The target was a DUF3889 domain-containing protein from Paenibacillus beijingensis. Its binding site combined a helix, neighbouring strands and nearby loops, and the binder was an antibody Fv.

Target sequence: MLIWAVPALWAVPSISSAEPSYARFGRIAVKETIAKYGAEVVDYRYDGRFPLPDDMAEERFRLWLRKENREFGVTVHMTIVPSTNRLVSIRWESGTS

Starting design: VH: QVQLVQSGAEVKKPGASVKVSCKASGYTFGSHHSHWVRQAPGQGLEYMGWIIPIIDLTNYAQKFQGRVTMTRDTSISTVYMEVRRLRSDDTAVYYCATLDPDEDVWGQGTLVTVSS VL: DIVMTQSPSSLSASVGDRVTITCRASQNIGSALHWYQHEPGKAPKLLIYAASSLQGGVTSRFSGSGSGTDFTLTISTLQPEDFATYYCLQDYRGRYTFGGGTKVDIK

A model of the two together, with the target as the first chain:
Amino acid sequence: MLIWAVPALWAVPSISSAEPSYARFGRIAVKETIAKYGAEVVDYRYDGRFPLPDDMAEERFRLWLRKENREFGVTVHMTIVPSTNRLVSIRWESGTS
Amino acid sequence: QVQLVQSGAEVKKPGASVKVSCKASGYTFGSHHSHWVRQAPGQGLEYMGWIIPIIDLTNYAQKFQGRVTMTRDTSISTVYMEVRRLRSDDTAVYYCATLDPDEDVWGQGTLVTVSS
Amino acid sequence: DIVMTQSPSSLSASVGDRVTITCRASQNIGSALHWYQHEPGKAPKLLIYAASSLQGGVTSRFSGSGSGTDFTLTISTLQPEDFATYYCLQDYRGRYTFGGGTKVDIK
């Protein structure tokens, strides 16, 4: 007994199986920030994607860090090409606002 | 819209472990902390810890450090919370939650009963 | 961990009363304090976030105030649907603690 055939229409990818586009950048932001500050990441928040000139965009993350007995925040600004999701540059700003 | 659906009730003996699942539905899985909170009979809400699934970052409340492990399977939008070395005072309803003003969503709760 | 001391643990009030509930943090937490309502059989519901910001869809009878270590939730005119248990939650720097709760009962 054939219970189910999967035509192309029925094989539509589940949205739950695809990560948001910023997930890869979030992982990079954590990795690169650890490398830059030599600190442990203790909290993380995605702020969103913001448009930039020349068909570029910025993915923005806030990270809370701990090094020895000090805790501090940084904002990670990642410039990307939206059409290809290519990372162009990373900039760190002191503080989380 | 995000929904959080938890696994069913469990009955355990002291010394055992329990693993509760929390499946998210909606487009925002992993974008926020997934929190775990419990409530023992007649008691208030007690915070247990959080996981951020997309970066596999965890933080546990001091009381549960060493006994609790939180994990995820992002392919099925699910987080797990495991409590080891159960005691009778671990009997509680366990909730997953977003704890976020942008998405204030709670699971339905999972009753875990620990008895001899 | 930051300890949250919530008082009173319970109170009795009538419809129309003004109700005040307090939380005190064991250290300065800025405005990282949130208020939840919990009715038995329902999920907890966020009322106030960041000490004083009213959550969308929550009646303006609820208000929050305070910063640092001392915080207050106020219900201006108690209604029948407000009989529940209330909790403060602090989330300063990624660490979370609930207060002990305040049960608001019908007098």

Every structure and outcome here was computed, not measured. Numbering is sequential along each chain.

At the start, heavy-chain CDR-H2 lay against target Ala23, Arg27 and Val30 on the helix and Asp43 and Tyr44 on a strand. CDR-H1 reached target Tyr22 and Asp43, and light-chain CDR-L3 met target Trp64. Each design was compared with its parent, the best design up to that point.

## Design 1

Heavy-chain Ile54 went to His and Ile55 to Leu. Between them, the isoleucines had touched target Ala23, Arg27, Val30 and Tyr44. The complex was predicted to form less readily, and the parent stayed. Those contacts survived, and hydrogen bonds appeared elsewhere, so the contacts did not explain the loss.

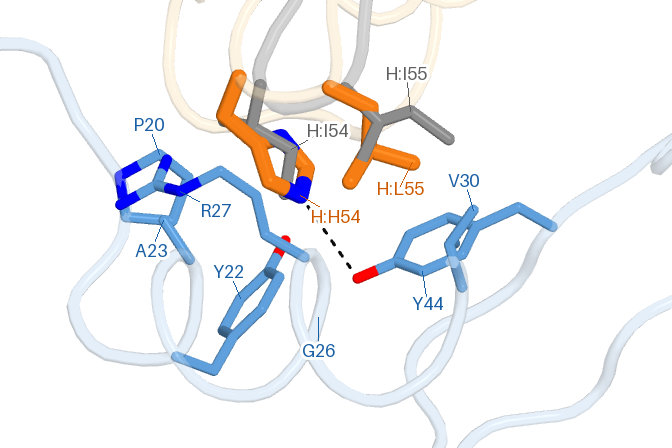
Heavy-chain Ile54 to His and Ile55 to Leu, old side chains gray and new ones orange, beside target Ala23, Arg27, Val30 and Tyr44 in blue. The close-ups each come from a single predicted structure, whose polar contacts are dashed; only those that persist from model to model count as bonds in the text.

## Design 2

Heavy-chain Ser31, against target Tyr22, became Val, and heavy-chain His33, hydrogen-bonded to target Asp43, became Gly. Estimated binding fell sharply, and the antibody could not be placed reliably. Glycine has no side chain to offer that aspartate, a plausible cause, though the valine may have contributed.

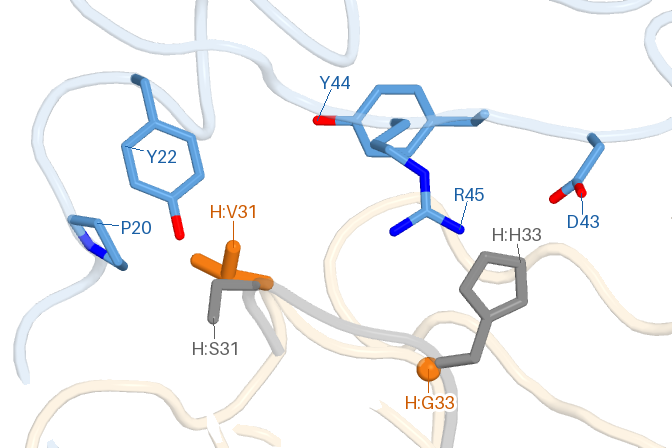
Heavy-chain Ser31 to Val and His33 to Gly, laid onto the parent's pose near target Tyr22 and Asp43.

## Design 3

Heavy-chain Ile55 to Val came with light-chain Ala32 to Ser. The isoleucine had touched target Arg27, Val30 and Tyr44, while the alanine had no steady contact. Predicted binding was about equivalent, and neither mutation was kept. Valine held the same partners and added target Gly26, suggesting that a smaller aliphatic side chain sufficed.

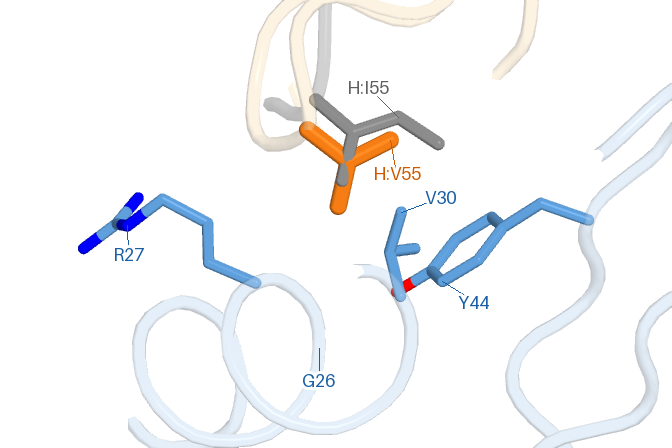
Heavy-chain Ile55 to Val among target Gly26, Arg27, Val30 and Tyr44.

## Design 4

Heavy-chain Ile52, resting on target Tyr44, became Phe, and light-chain Arg93, on target Trp64, became Ser. The modelled complex was far weaker, with no dependable geometry. The ring may have crowded the tyrosine, or serine may have been too short to cover the tryptophan.

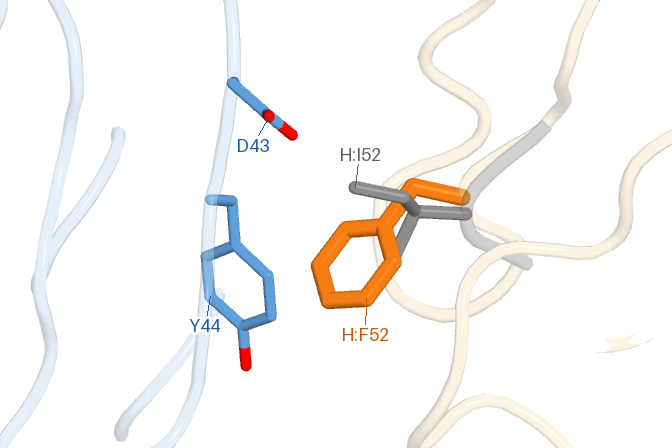
Heavy-chain Ile52 to Phe, laid onto the parent's pose beside target Asp43 and Tyr44.

## Design 5

Heavy-chain Leu57, against target Asp43, became Ile, and light-chain Arg95, near target Arg66, became Gly. The complex was expected to form far less readily, and its arrangement was uncertain. Any relief of charge repulsion was perhaps outweighed by a floppier loop or by isoleucine's different branching.

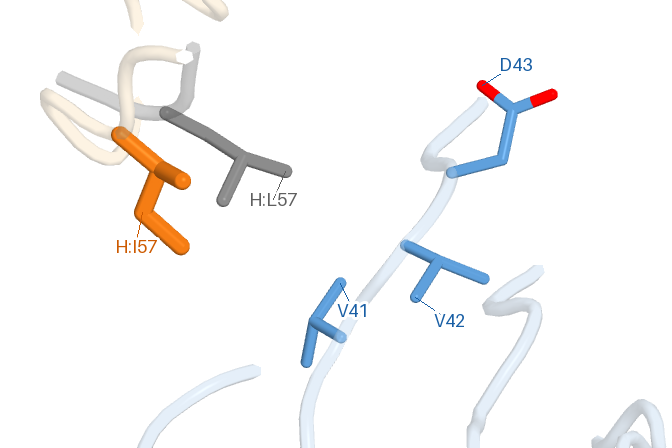
Heavy-chain Leu57 to Ile near target Val41, Val42 and Asp43.

## Design 6

Heavy-chain Tyr27 went to Leu and Ile55 to Tyr. Only the isoleucine had steady partners, target Arg27, Val30 and Tyr44. Computed binding diminished greatly, leaving no clear binding mode. Tyrosine may have been too bulky between helix and strand, although it was not tested alone.

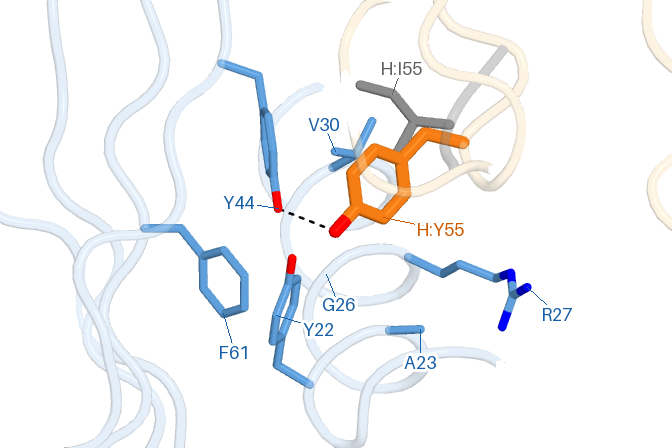
Heavy-chain Ile55 to Tyr among target Arg27, Val30 and Tyr44.

## Design 7

Heavy-chain Ser31, on target Tyr22, became Tyr, and heavy-chain Asn59, grazing target Val42, became Leu. Against the parent, predicted binding was much weaker, and no convincing complex emerged. A poorly fitting ring or the loss of a polar amide beside the strand could have been responsible.

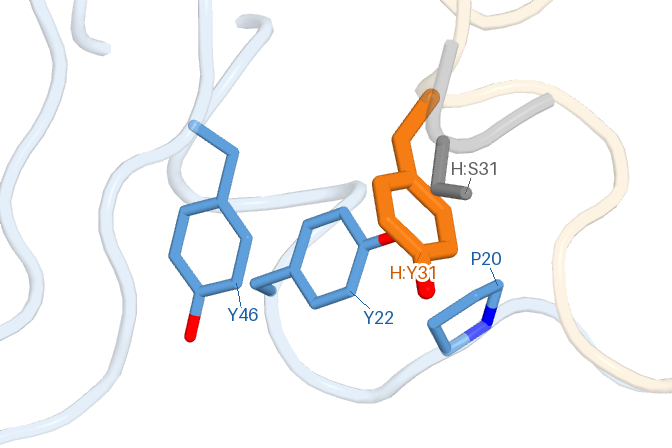
Heavy-chain Ser31 to Tyr, laid onto the parent's pose near target Pro20, Tyr22 and Tyr46.

## Design 8

Heavy-chain His33 to Lys changed the residue hydrogen-bonded to target Asp43, and light-chain Ala32 to Asp changed one without steady contact. The modelled complex was tighter, and this design became the parent.

Lysine formed a salt bridge with target Asp43, while the new aspartate found no steady partner. The pose shifted, trading some CDR-H2 packing and adding hydrogen bonds from heavy-chain Asn59 to the target Val42 backbone and from the light-chain Gly94 backbone to target Asp43. Charge pairing plausibly helped, but neither mutation was isolated.

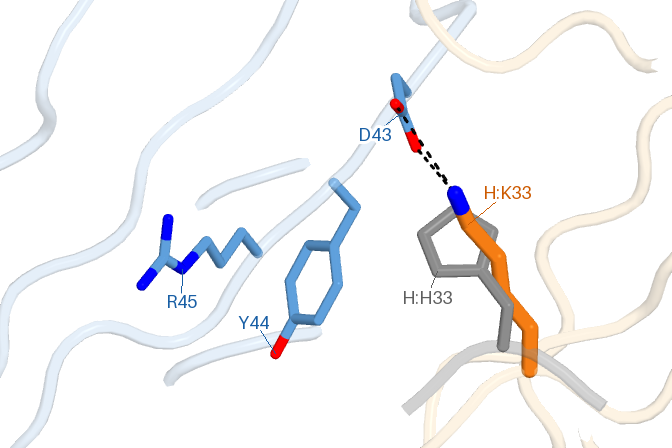
Heavy-chain His33 to Lys beside target Asp43, Tyr44 and Arg45.

## Design 9

Light-chain Arg93 went to Leu and Arg95 to Gly. The first had lain on target Trp64, and the second, though near target Arg66, had a salt bridge to target Glu71. The complex was predicted to form much less readily, without a trustworthy pose. Design 5 shared the glycine mutation, hinting that light-chain Arg95 mattered.

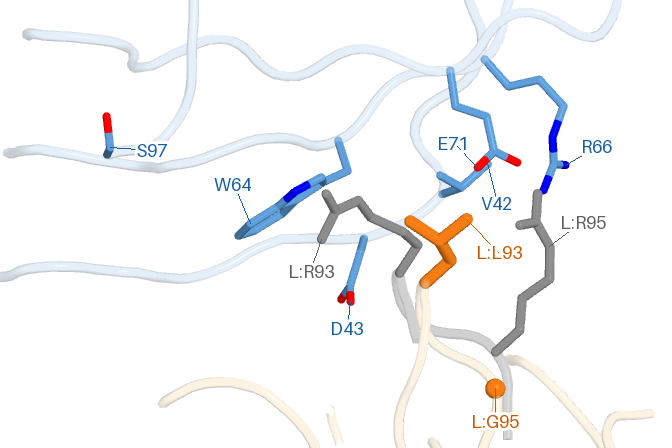
Light-chain Arg93 to Leu and Arg95 to Gly near target Trp64, Arg66 and Glu71.

## Design 10

Heavy-chain Ile52, on target Tyr44, became Asp, and heavy-chain Asp102, brushing target Met1, became Glu. Estimated binding dropped steeply. In a shifted pose, the new aspartate touched and hydrogen-bonded to the tyrosine, while the glutamate made no steady contact. One hydrogen bond may not have repaid the cost of burying a charge.

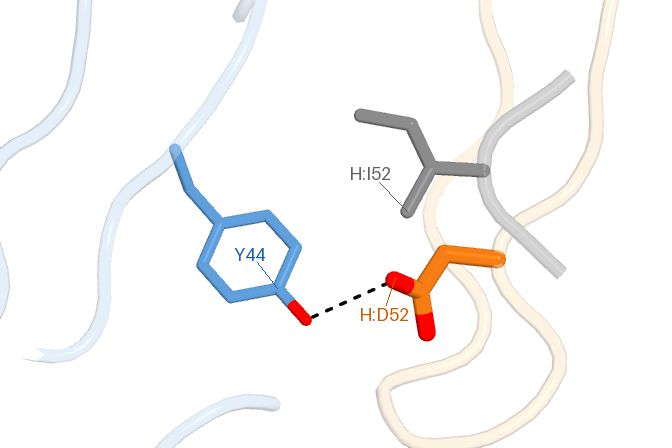
Heavy-chain Ile52 to Asp beside target Tyr44.

## Design 11

Heavy-chain Ile54 went to Thr and Ile55 to Leu. Together they had contacted target Tyr22, Ala23, Gly26, Arg27 and Tyr44. Predicted binding roughly matched that of the parent, which was retained. The pose moved, with threonine only skimming target Glu19 and Arg27, and leucine meeting target Arg27, Val30 and Tyr44. Gains and losses may have cancelled.

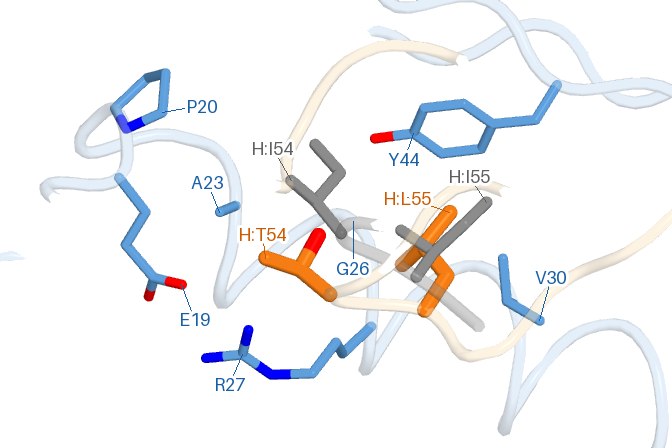
Heavy-chain Ile54 to Thr and Ile55 to Leu near target Glu19, Arg27, Val30 and Tyr44.

## Design 12

Heavy-chain Ser31, now hydrogen-bonded to target Tyr22, became Pro, and heavy-chain Leu57, on target Val41 and Tyr44, became Asn. The computed complex was far weaker and its pose unresolved. Proline removes the hydroxyl and constrains the backbone, while asparagine gives up hydrophobic surface, so either could have hurt.

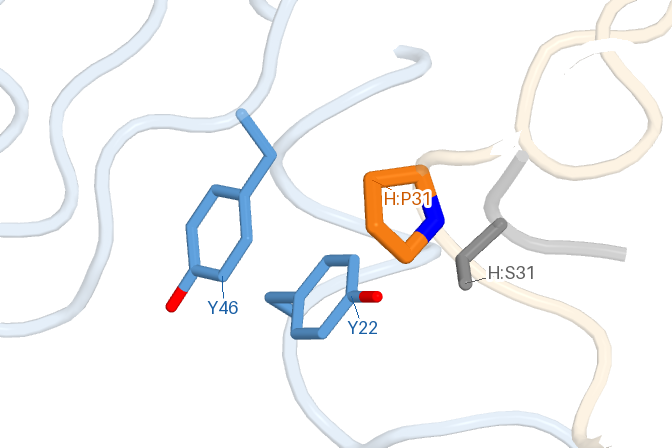
Heavy-chain Ser31 to Pro, laid onto the parent's pose near target Tyr22 and Tyr46.

## Design 13

Heavy-chain Trp50 to Leu and Ile52 to His replaced the residues against target Asp43 and Tyr44, respectively. The complex was expected to form far less readily, and no reliable placement was found. Losing the broad indole and adding a polar ring probably spoiled the fit over the strand.

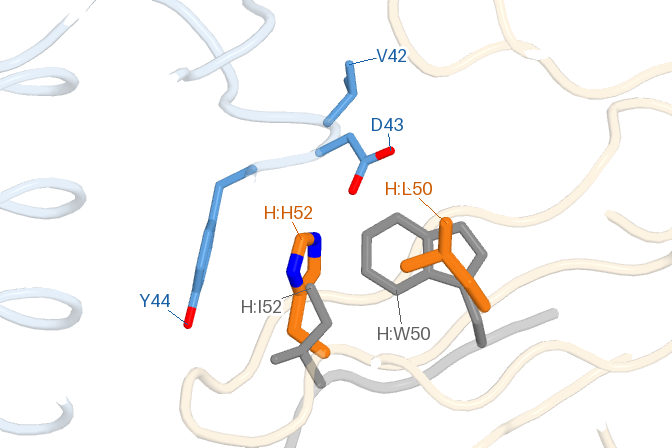
Heavy-chain Trp50 to Leu and Ile52 to His beside target Val42, Asp43 and Tyr44.

## Design 14

Heavy-chain Ile52, on target Tyr44, became Pro, and heavy-chain Ile54, contacting target Tyr22, Ala23 and Arg27, became Val. Modelled binding fell greatly, with the antibody's position left in doubt. Both replacements were nonpolar, so distortion of the loop by proline was one possible cause.

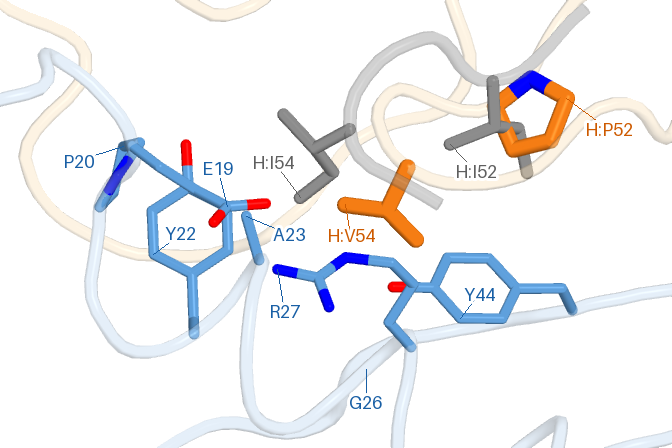
Heavy-chain Ile52 to Pro and Ile54 to Val near target Tyr22, Ala23, Arg27 and Tyr44.

## Design 15

Heavy-chain Ile55, against target Gly26, Arg27 and Tyr44, became Val, and heavy-chain Asp104, without a steady contact, became Asn. Predicted binding was stronger than the parent's, and both mutations were carried forward.

The pose shifted and valine added target Val30, while asparagine remained without a partner. The same valine had brought no gain in design 3, so the benefit may have depended on the newer parent or on removing a charge from CDR-H3.

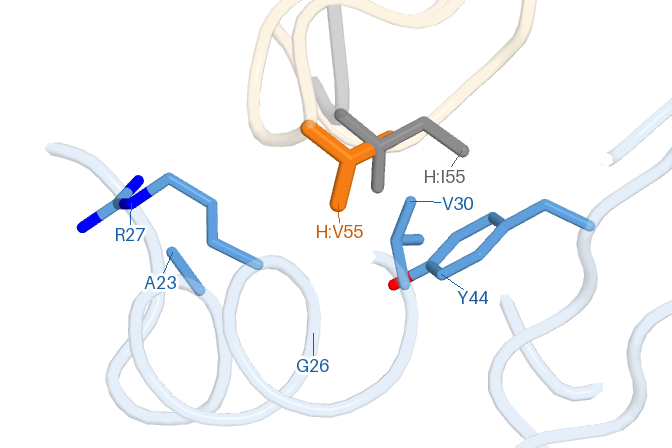
Heavy-chain Ile55 to Val among target Gly26, Arg27, Val30 and Tyr44.

## Design 16

Heavy-chain Ile52, on target Tyr44, became Val, and heavy-chain Ile54, contacting target Tyr22, Ala23 and Arg27, became Phe. With these introduced, the modelled complex was tighter, and it became the parent.

Valine stayed on target Tyr44. Phenylalanine spread over target Glu19, Pro20 and Ala23 and kept the backbone hydrogen bond to target Arg27. As the pose shifted, heavy-chain Ser31 and His32 reached target Tyr46, though some packing on target Arg27 and Val41 was lost. The ring may have suited the loop before the helix, with valine leaving room to settle.

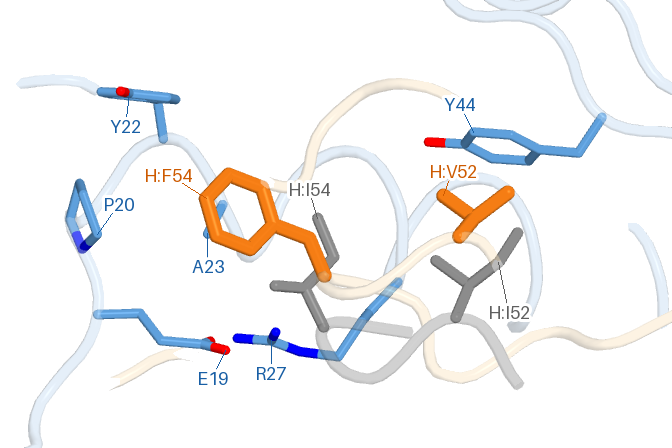
Heavy-chain Ile52 to Val and Ile54 to Phe near target Glu19, Pro20, Ala23 and Tyr44.

## Design 17

Heavy-chain Ser31, on target Tyr46, became Met, and light-chain Arg93, on target Trp64, became Leu. The complex was predicted to form about as readily, so the parent stayed. Methionine touched target Tyr22, Tyr46 and Phe61, with a backbone hydrogen bond to target Tyr44, and leucine met target Trp64 and Glu71. Heavy-chain Trp50 and Asn59 lost strand contacts, perhaps offsetting these gains.

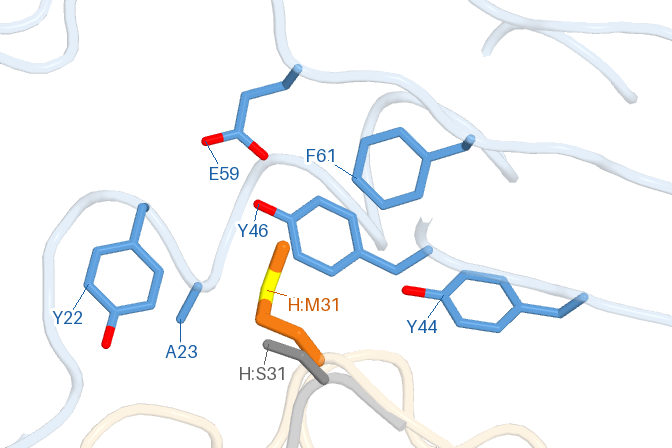
Heavy-chain Ser31 to Met among target Tyr22, Tyr44, Tyr46 and Phe61.

## The final design

Design 16 was the best overall, with predicted binding far better than at the start. It carried heavy-chain His33 to Lys, Ile52 to Val, Ile54 to Phe, Ile55 to Val and Asp104 to Asn, plus light-chain Ala32 to Asp.

Final sequence: VH: QVQLVQSGAEVKKPGASVKVSCKASGYTFGSHKSHWVRQAPGQGLEYMGWIVPFVDLTNYAQKFQGRVTMTRDTSISTVYMEVRRLRSDDTAVYYCATLDPDENVWGQGTLVTVSS VL: DIVMTQSPSSLSASVGDRVTITCRASQNIGSDLHWYQHEPGKAPKLLIYAASSLQGGVTSRFSGSGSGTDFTLTISTLQPEDFATYYCLQDYRGRYTFGGGTKVDIK

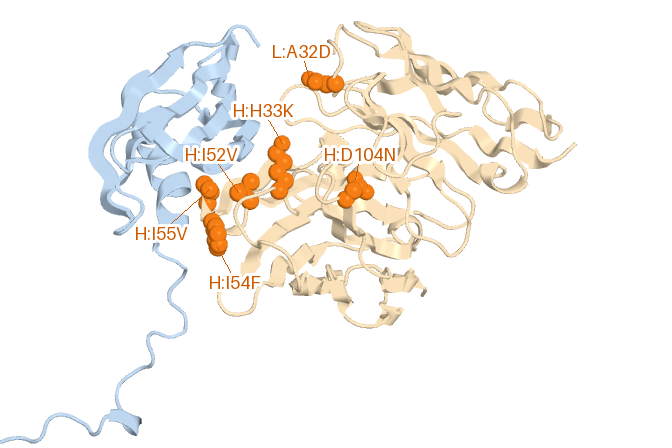
The final complex, with the target pale blue, the binder pale orange and side chains changed from the start as orange spheres.

## What the target wants

In the confidently modelled final interface, the target's Asp43 and Tyr44 were central. The predictions favored surrounding the aspartate with a positive heavy-chain Lys33, the ring of heavy-chain Trp50 and the light-chain Gly94 backbone. Over the tyrosine, they favored aliphatic heavy-chain Val52, Val55 and Leu57, with heavy-chain Phe54 reaching toward target Pro20. Light-chain Asp91 and Arg95 added salt bridges to target Arg45 and Glu71, respectively.

The predictions disfavored designs with aromatic, charged or proline residues at heavy-chain 52, tyrosine at heavy-chain 55, or glycine at heavy-chain 33 or light-chain 95. Because mutations always came in pairs, each of these preferences remained an inference.